# Side-chain swaps in a minibinder against the ADP-ribose pyrophosphatase YjhB

The surface that this binder covered on YjhB, a NUDIX-family ADP-ribose pyrophosphatase from Bacillota, consisted of tyrosine-rich strands bordered by loops and parts of helices. It offered aromatic rings for packing and exposed backbone groups for hydrogen bonding. All structures and outcomes described here were computed, and none was measured in a laboratory.

Target sequence: MDYIKVMRELIGDRPLLLVGTIVIAFKDDMILLQKRADIGVWGYPGGYMEIGETTEESAKREFKEETGLIANDIKLYGAFAGENRHYTYPNGHEVYCTDIVYTCFDFSQSDNAHDDEVTEVKWFPLNNLPKNIASSQKDIIEKFILEYRK

Starting minibinder, 85 residues: GKEREELLEKVRKILSKHFKNENIFDNAFGSAEVLVEENPNDTLKELAEKVVKLMEAHDKYAAEEHGAGGAEARLEDLRKLAASQ

Predicted complex (target, then binder):
């Protein structure tokens, strides 16, 4: 069942509200980002909650699926919503995303293979971030950097 | 060089014509900029064709992740740009 497609059919052109989960994986002044090979945009590992998941379950599931790593201990960092997570597409459809963000400092290698042909996963120093980061995620990164440096 | 910058400006104009939201525009155009930078040996025609495929992928992403759609006119404008190179 494709929840997003079903909801769009039911609500028509009305705005769709989605809840996403994100993990800021951090070590040695570096954060882990992923780039979808097909669209070429960097972002945090994450995705949308599935029906019935807790936000922690969603965050760990998406992190493992996308990075091949297990997030052993995640801590709620914050919730981000509003106009900076508003997307208006050329056909007039709108989406507002609420991102529930966790930090994680402890990881294990999963047995799951990561498919580098679909996504690229890379550690970036905080002072040398890629320039093509998803526009809506830049505020999360900036907030994290400011708070870490304090 | 100068020719690559002119190609990117044409892409920018096509994309900005079809977007009302800066988040989606920034992601799409930013990815095209990186694509051009990462392919220094490609001809302008090869780059423009890759930009078409890149924007097709963005439209697929929008459908899958946001239940949303692109504009076929945007892709047609980009295809015309590629054909003119």
């Amino acid at each position: 069942m494709d929840y997003i497609k079903v909801m769009r059919e039911l609500i028509g052109d009305r705005p769709l509200l989605l809840v996403g989960t994100i993990v800021i994986a951090f070590k040695d002044d570096m954060i882990l980002l992923q780039k979808r090979a097909d669209i070429g945009v960097w972002g945090y590992p994450g995705g949308y909650m599935e029906i019935g998941e807790t936000t922690e379950e969603s965050a760990k599931r998406e992190f493992k699926e996308e990075t091949g790593l297990i997030a052993n201990d995640i801590k709620l960092y914050g919730a981000f919503a509003g106009e900076n997570r508003h997307y208006t597409y050329p056909n007039g459809h709108e989406v507002y995303c609420t991102d529930i963000v966790y930090t994680c400092f402890d990881f294990s290698q999963s047995d799951n293979a990561h498919d580098d042909e679909v996504t690229e996963v890379k550690w970036f120093p905080l002072n040398n971030l890629p320039k093509n980061i998803a526009s809506s995620q830049k505020d999360i990164i900036e907030k994290f950097i400011l708070e870490y440096r304090k | 060089g100068k020719e690559r910058e002119e190609l990117l400006e044409k892409v920018r104009k096509i994309l900005s014509k079809h977007f009302k939201n800066e988040n989606i525009f920034d992601n799409a155009f930013g990815s095209a900029e990186v694509l051009v930078e990462e392919n220094p040996n490609d001809t302008l025609k090869e780059l423009a064709e890759k930009v078409v495929k890149l924007m097709e992928a963005h439209d697929k992403y929008a459908a899958e992740e946001h239940g949303a759609g692109g504009a076929e006119a945007r892709l047609e404008d980009l295809r015309k740009l590629a054909a003119s190179q």

The binder's second helix lay against target Y87, Y89 and S135, while its third covered target I39 and placed H66 among the tyrosines. The following loop reached target R8, N91 and H93. Each candidate carried one swap in the template, meaning the best design up to that point.

## G67Y

The G67Y candidate ranked about level with the starting design, which remained the template. Glycine in this binder loop had made backbone hydrogen bonds to target R8 and H93. Tyrosine kept the H93 bond and replaced the other with packing against K5 and R8, possibly an even trade.

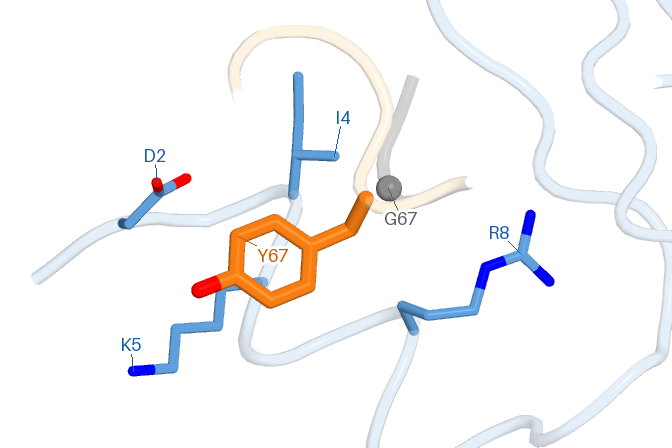
G67Y near target I4, K5 and R8, with the old side chain in gray, the new one in orange and target residues in blue. Dashes in these pictures mark polar contacts in a single prediction; only those that persist from model to model count as bonds in the text.

## E64F

Predicted affinity decreased with E64F, and the swap was dropped. The glutamate, in the third helix, had only grazed target I4. The candidate could not be placed reliably on the target, so its contacts offered no explanation.

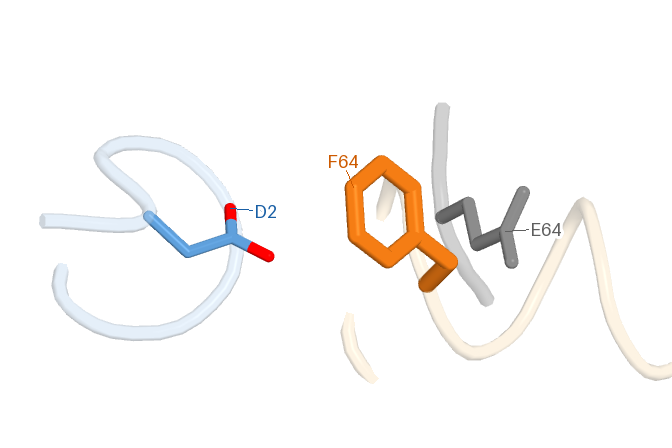
E64F near target D2, with the variant superimposed on the earlier design's pose.

## I24V

With I24V, the binder was predicted to bind more tightly, and this candidate became the template. Isoleucine in the second helix had rested on target Y87, T88 and Y89. Valine kept both tyrosine contacts, and neighbouring binder N23 gained a hydrogen bond to the backbone of target H86. The smaller hydrophobic group may have let the helix settle closer to the strand.

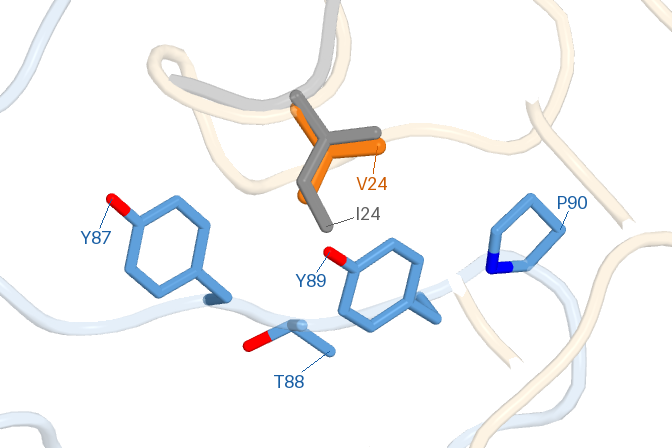
I24V beside target Y87, T88, Y89 and P90.

## S31E

S31E ranked far worse and was discarded. The serine, in the second helix, had lightly brushed target I39, G40 and V41. A long, charged side chain may fit poorly there, although the lack of a dependable pose left that idea uncertain.

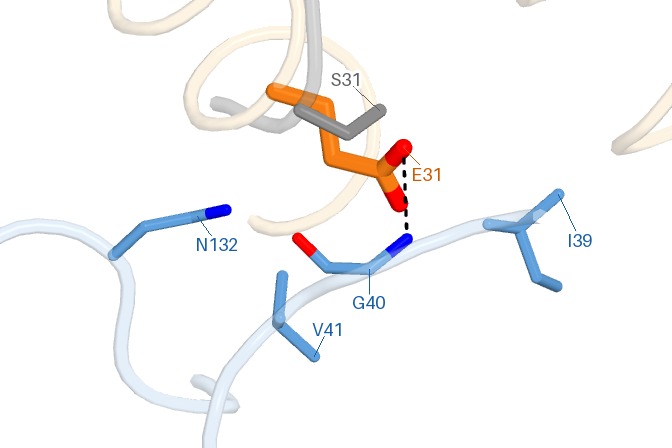
S31E with target I39, G40, V41 and N132.

## A68G

The modelled interaction got stronger with A68G, which was carried forward. Alanine in this loop had leaned on target Y89, whereas glycine only skimmed Y89, N91 and H93. Binder A71 gained contact with target P90, but binder H66 lost target V95 and binder G67 lost its bond to target H93. These contacts did not explain the gain, which perhaps came from the wider range of backbone angles open to glycine.

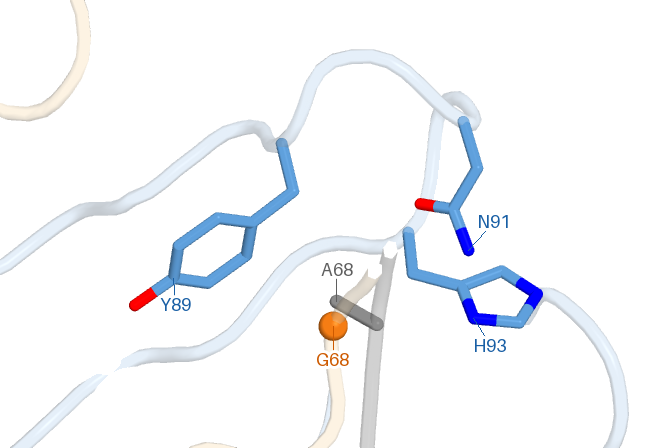
A68G beside target Y89, N91 and H93.

## E22K

E22K left predicted affinity essentially unchanged and was not retained. Both glutamate and lysine at this second-helix position made only glancing contact with target S135, which probably explained why reversing the charge mattered little.

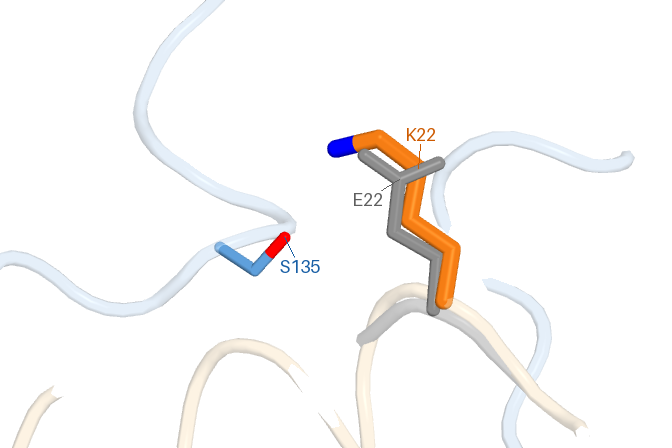
E22K near target S135.

## N21E

The N21E candidate ranked much like the template and did not replace it. The loop asparagine had hydrogen-bonded to the backbone of target H86 and lain against Y87 and T88, while glutamate made no lasting contact. New contacts with target T88, a hydrogen bond from binder E22 and packing from binder V24, may have compensated.

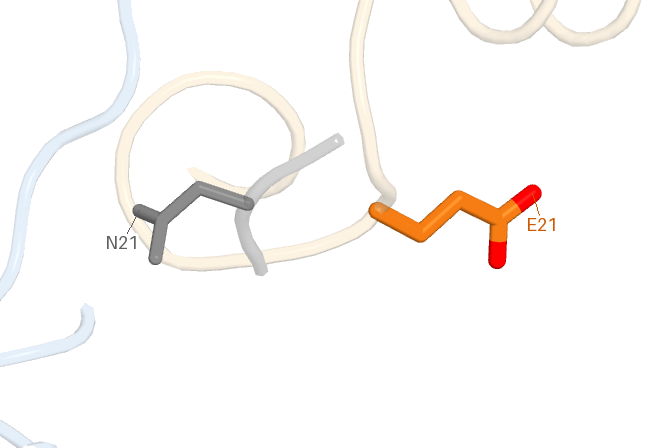
N21E, with the old binder superimposed on the new pose and no target residue close enough to draw.

## G69I

G69I was expected to give a much weaker binder and was rejected. The loop glycine had hydrogen-bonded to target N91, including a link between the two backbones. Isoleucine merely pressed against N91, and binder D26 also lost a hydrogen bond to target S135. A side chain branched so near the backbone may have prevented the loop from taking its preferred shape.

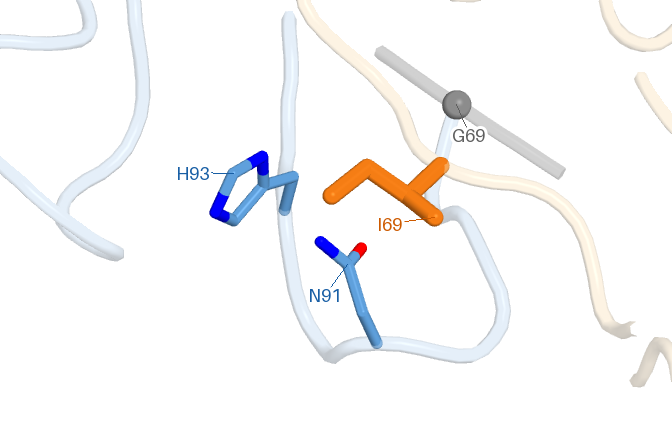
G69I beside target N91 and H93.

## G67E

Predicted affinity fell sharply with G67E, so glycine stayed. Glutamate exchanged the backbone bond to target R8 for one to H93 and lay against K5 and R8, while binder A71 lost contact with target P90. Nearby positive charges were evidently not enough to make an acidic side chain favorable.

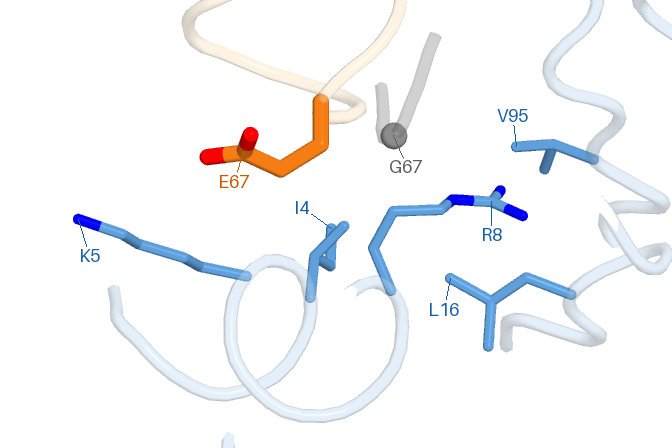
G67E with target I4, K5, R8, L16 and V95.

## G67F

The G67F candidate was predicted to bind far more weakly and was set aside. Phenylalanine lost the backbone bond to target R8, although it touched I4, K5 and R8 and made backbone bonds to N91 and H93. The similar tyrosine had been tolerated before A68G, so the cost may have depended on the altered loop. The contacts alone did not account for it.

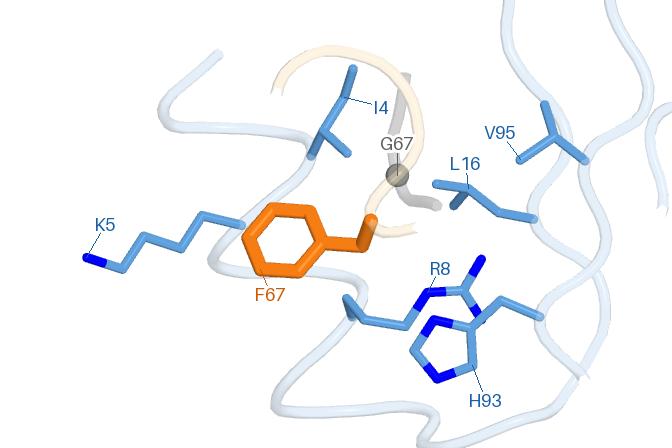
G67F among target I4, K5, R8, L16, H93 and V95.

## G69Y

G69Y weakened the modelled interaction, and the template stood. Tyrosine rested on target N91 and kept a hydrogen bond to it, but the backbone-to-backbone link disappeared, as did the bond from binder G67 to target R8. As with isoleucine, adding a side chain seemed to disturb the loop.

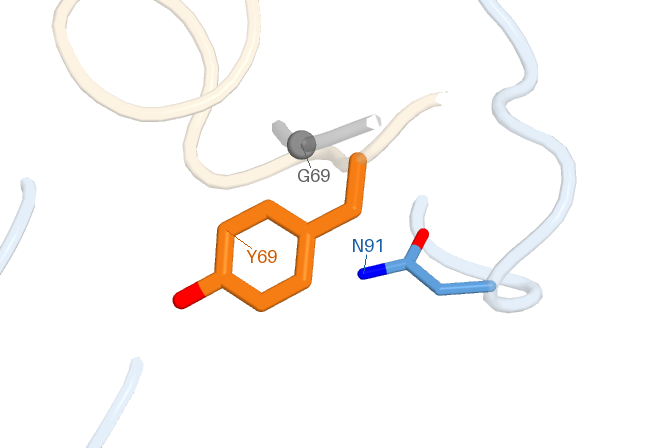
G69Y beside target N91.

## F19L

Predicted affinity increased with F19L, making this candidate the template. From the loop before the second helix, both side chains lay against target P90. Farther away, binder E65, H66 and G67 gained contacts with target Y48, V95 and H93, respectively, while binder H66 lost its packing against Y48 and binder A71 left P90. Leucine may have covered the proline ring with less bulk, allowing a small repositioning.

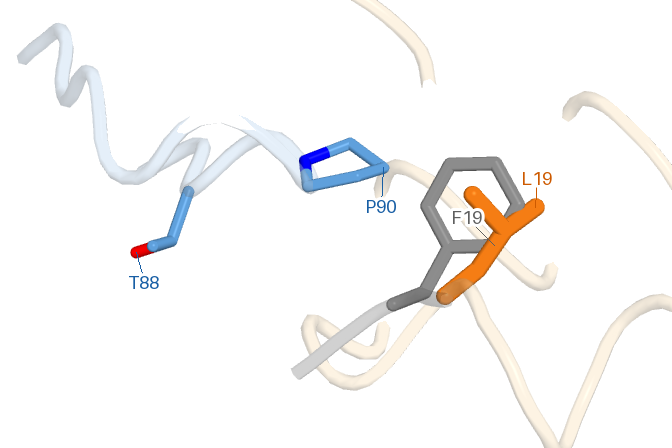
F19L near target T88 and P90.

## E22K alongside L19

On the updated template, E22K made no appreciable difference to the ranking and was left out. Glutamate had no persistent target contact, and lysine scarcely reached target S135, consistent with a position on the rim of the interface.

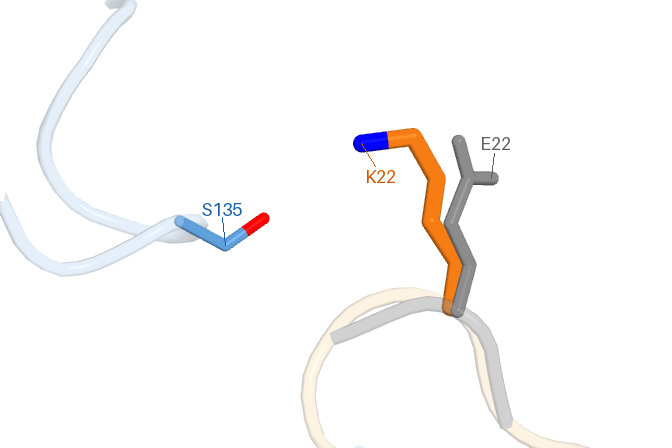
E22K with target S135.

## H58Q

The H58Q candidate was expected to bind about as well as the template, which kept its histidine. Both residues, in the third helix, packed against target I39 and hydrogen-bonded to its backbone. The glutamine amide apparently could stand in for the histidine ring as a hydrogen-bond donor.

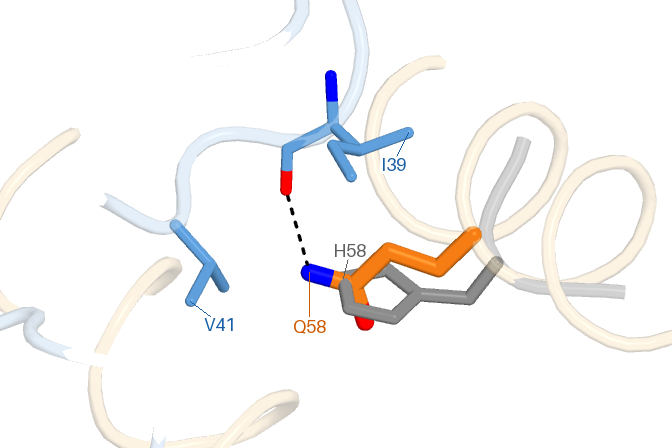
H58Q beside target I39 and V41.

## G70L

G70L ranked worse and was not adopted. The loop glycine had made marginal contact with target P90 and N91. Leucine settled against Y89 and P90, and binder A71 regained P90. The added packing did not explain the decline, which may have reflected lost backbone freedom.

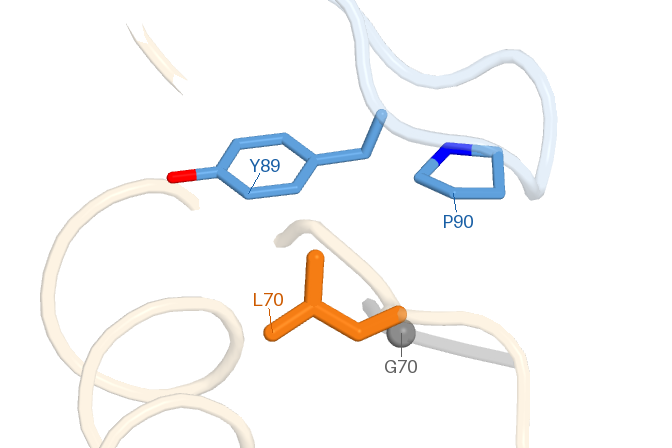
G70L beside target Y89 and P90.

## L54W

The modelled interaction became much weaker with L54W, so leucine was retained in the third helix. Tryptophan preserved the contact with target I39 and added hydrogen bonds to the backbone of D38 and I39. However, binder A57 lost target D38, and binder H66 lost target Y87. The large indole may have displaced the helix, costing more than its new bonds returned.

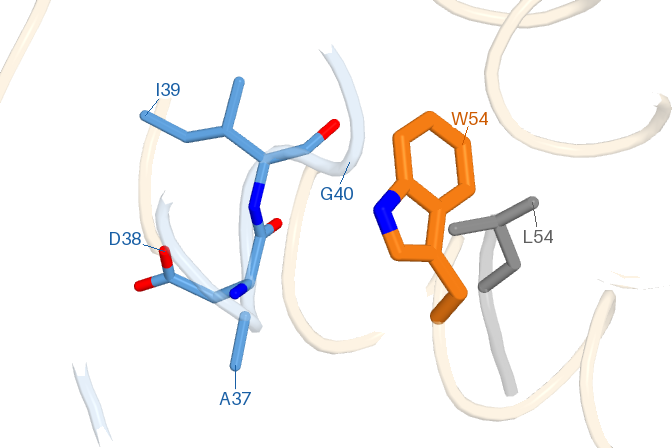
L54W with target A37, D38, I39 and G40.

## R74M

R74M was expected to produce a stronger binder and entered the template. Neither residue at this fourth-helix position contacted the target consistently, so the effect was presumably indirect. Binder H66 gained packing against target C97, and binder G68 gained a backbone bond to target N91. Binder G69 kept only its backbone-to-backbone link with N91, and binder E65 lost its bond to target Y48.

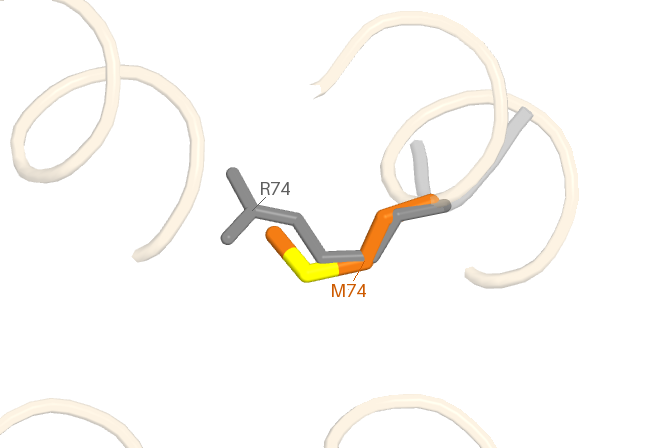
R74M, with no target residue near enough to draw.

## G69Q

Predicted affinity decreased with G69Q, and the swap was abandoned. Glutamine preserved the backbone-to-backbone bond with target N91, but binder G68 lost its bond to N91 and binder H66 lost target C97. Losing the backbone link therefore could not explain every result at position 69, and a loop shape favoring glycine seemed more likely.

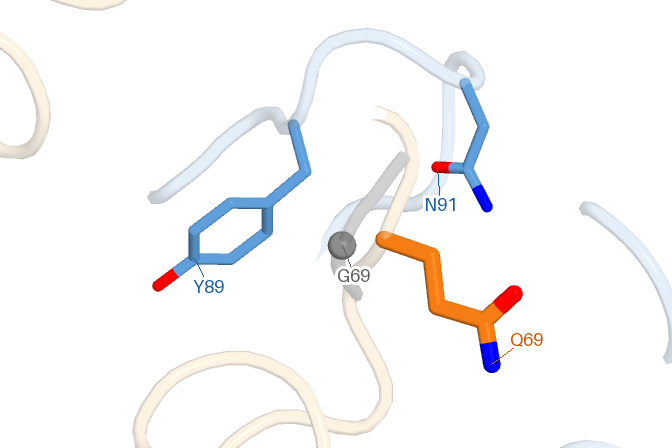
G69Q near target Y89 and N91.

## E37A

The ranking held roughly steady with E37A, leaving the template unchanged. Glutamate in the second helix had formed a salt bridge with target K131, whereas alanine made no stable contact. Salt bridges often contribute little when water competes for both charges, as may have happened here.

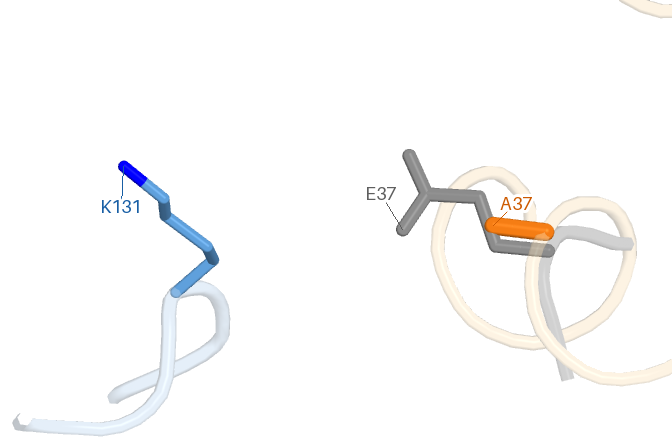
E37A near target K131.

## F19L, I24V, A68G and R74M together

The best design was the template reached with R74M, which also carried I24V, A68G and F19L. It ranked far better than the start, and its interface was predicted with confidence.

Final sequence: GKEREELLEKVRKILSKHLKNENVFDNAFGSAEVLVEENPNDTLKELAEKVVKLMEAHDKYAAEEHGGGGAEAMLEDLRKLAASQ

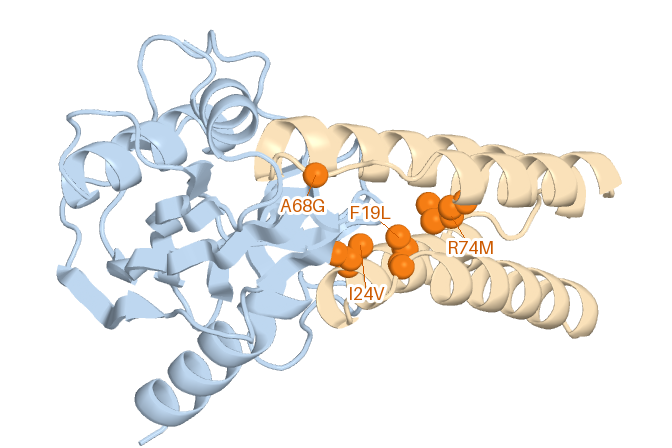
The whole final complex, with the target in pale blue, the binder in pale orange and side chains that differ from the start as orange spheres.

## What the target wants from a binder

The predictions favored modest hydrophobic side chains against the target's Y87 to P90 segment, with valine at binder position 24 and leucine at 19. Binder H66 hydrogen-bonded to target Y48 and Y89, while binder N23 and N27 bonded to the target backbone, although these positions were never varied. Around target I39, leucine suited binder position 54, and either histidine or glutamine served at 58. Away from the interface, methionine was preferred to arginine at 74, and the swaps at binder positions 21, 22 and 37 mattered little.

The predictions also favored glycine throughout binder positions 67 to 70, a loop that engaged target R8, N91 and H93 through its backbone. They argued against adding side chains to that glycine run, and against glutamate at 31, tryptophan at 54 and phenylalanine at 64. On this surface, extra contacts from a larger side chain did not bring higher predicted affinity.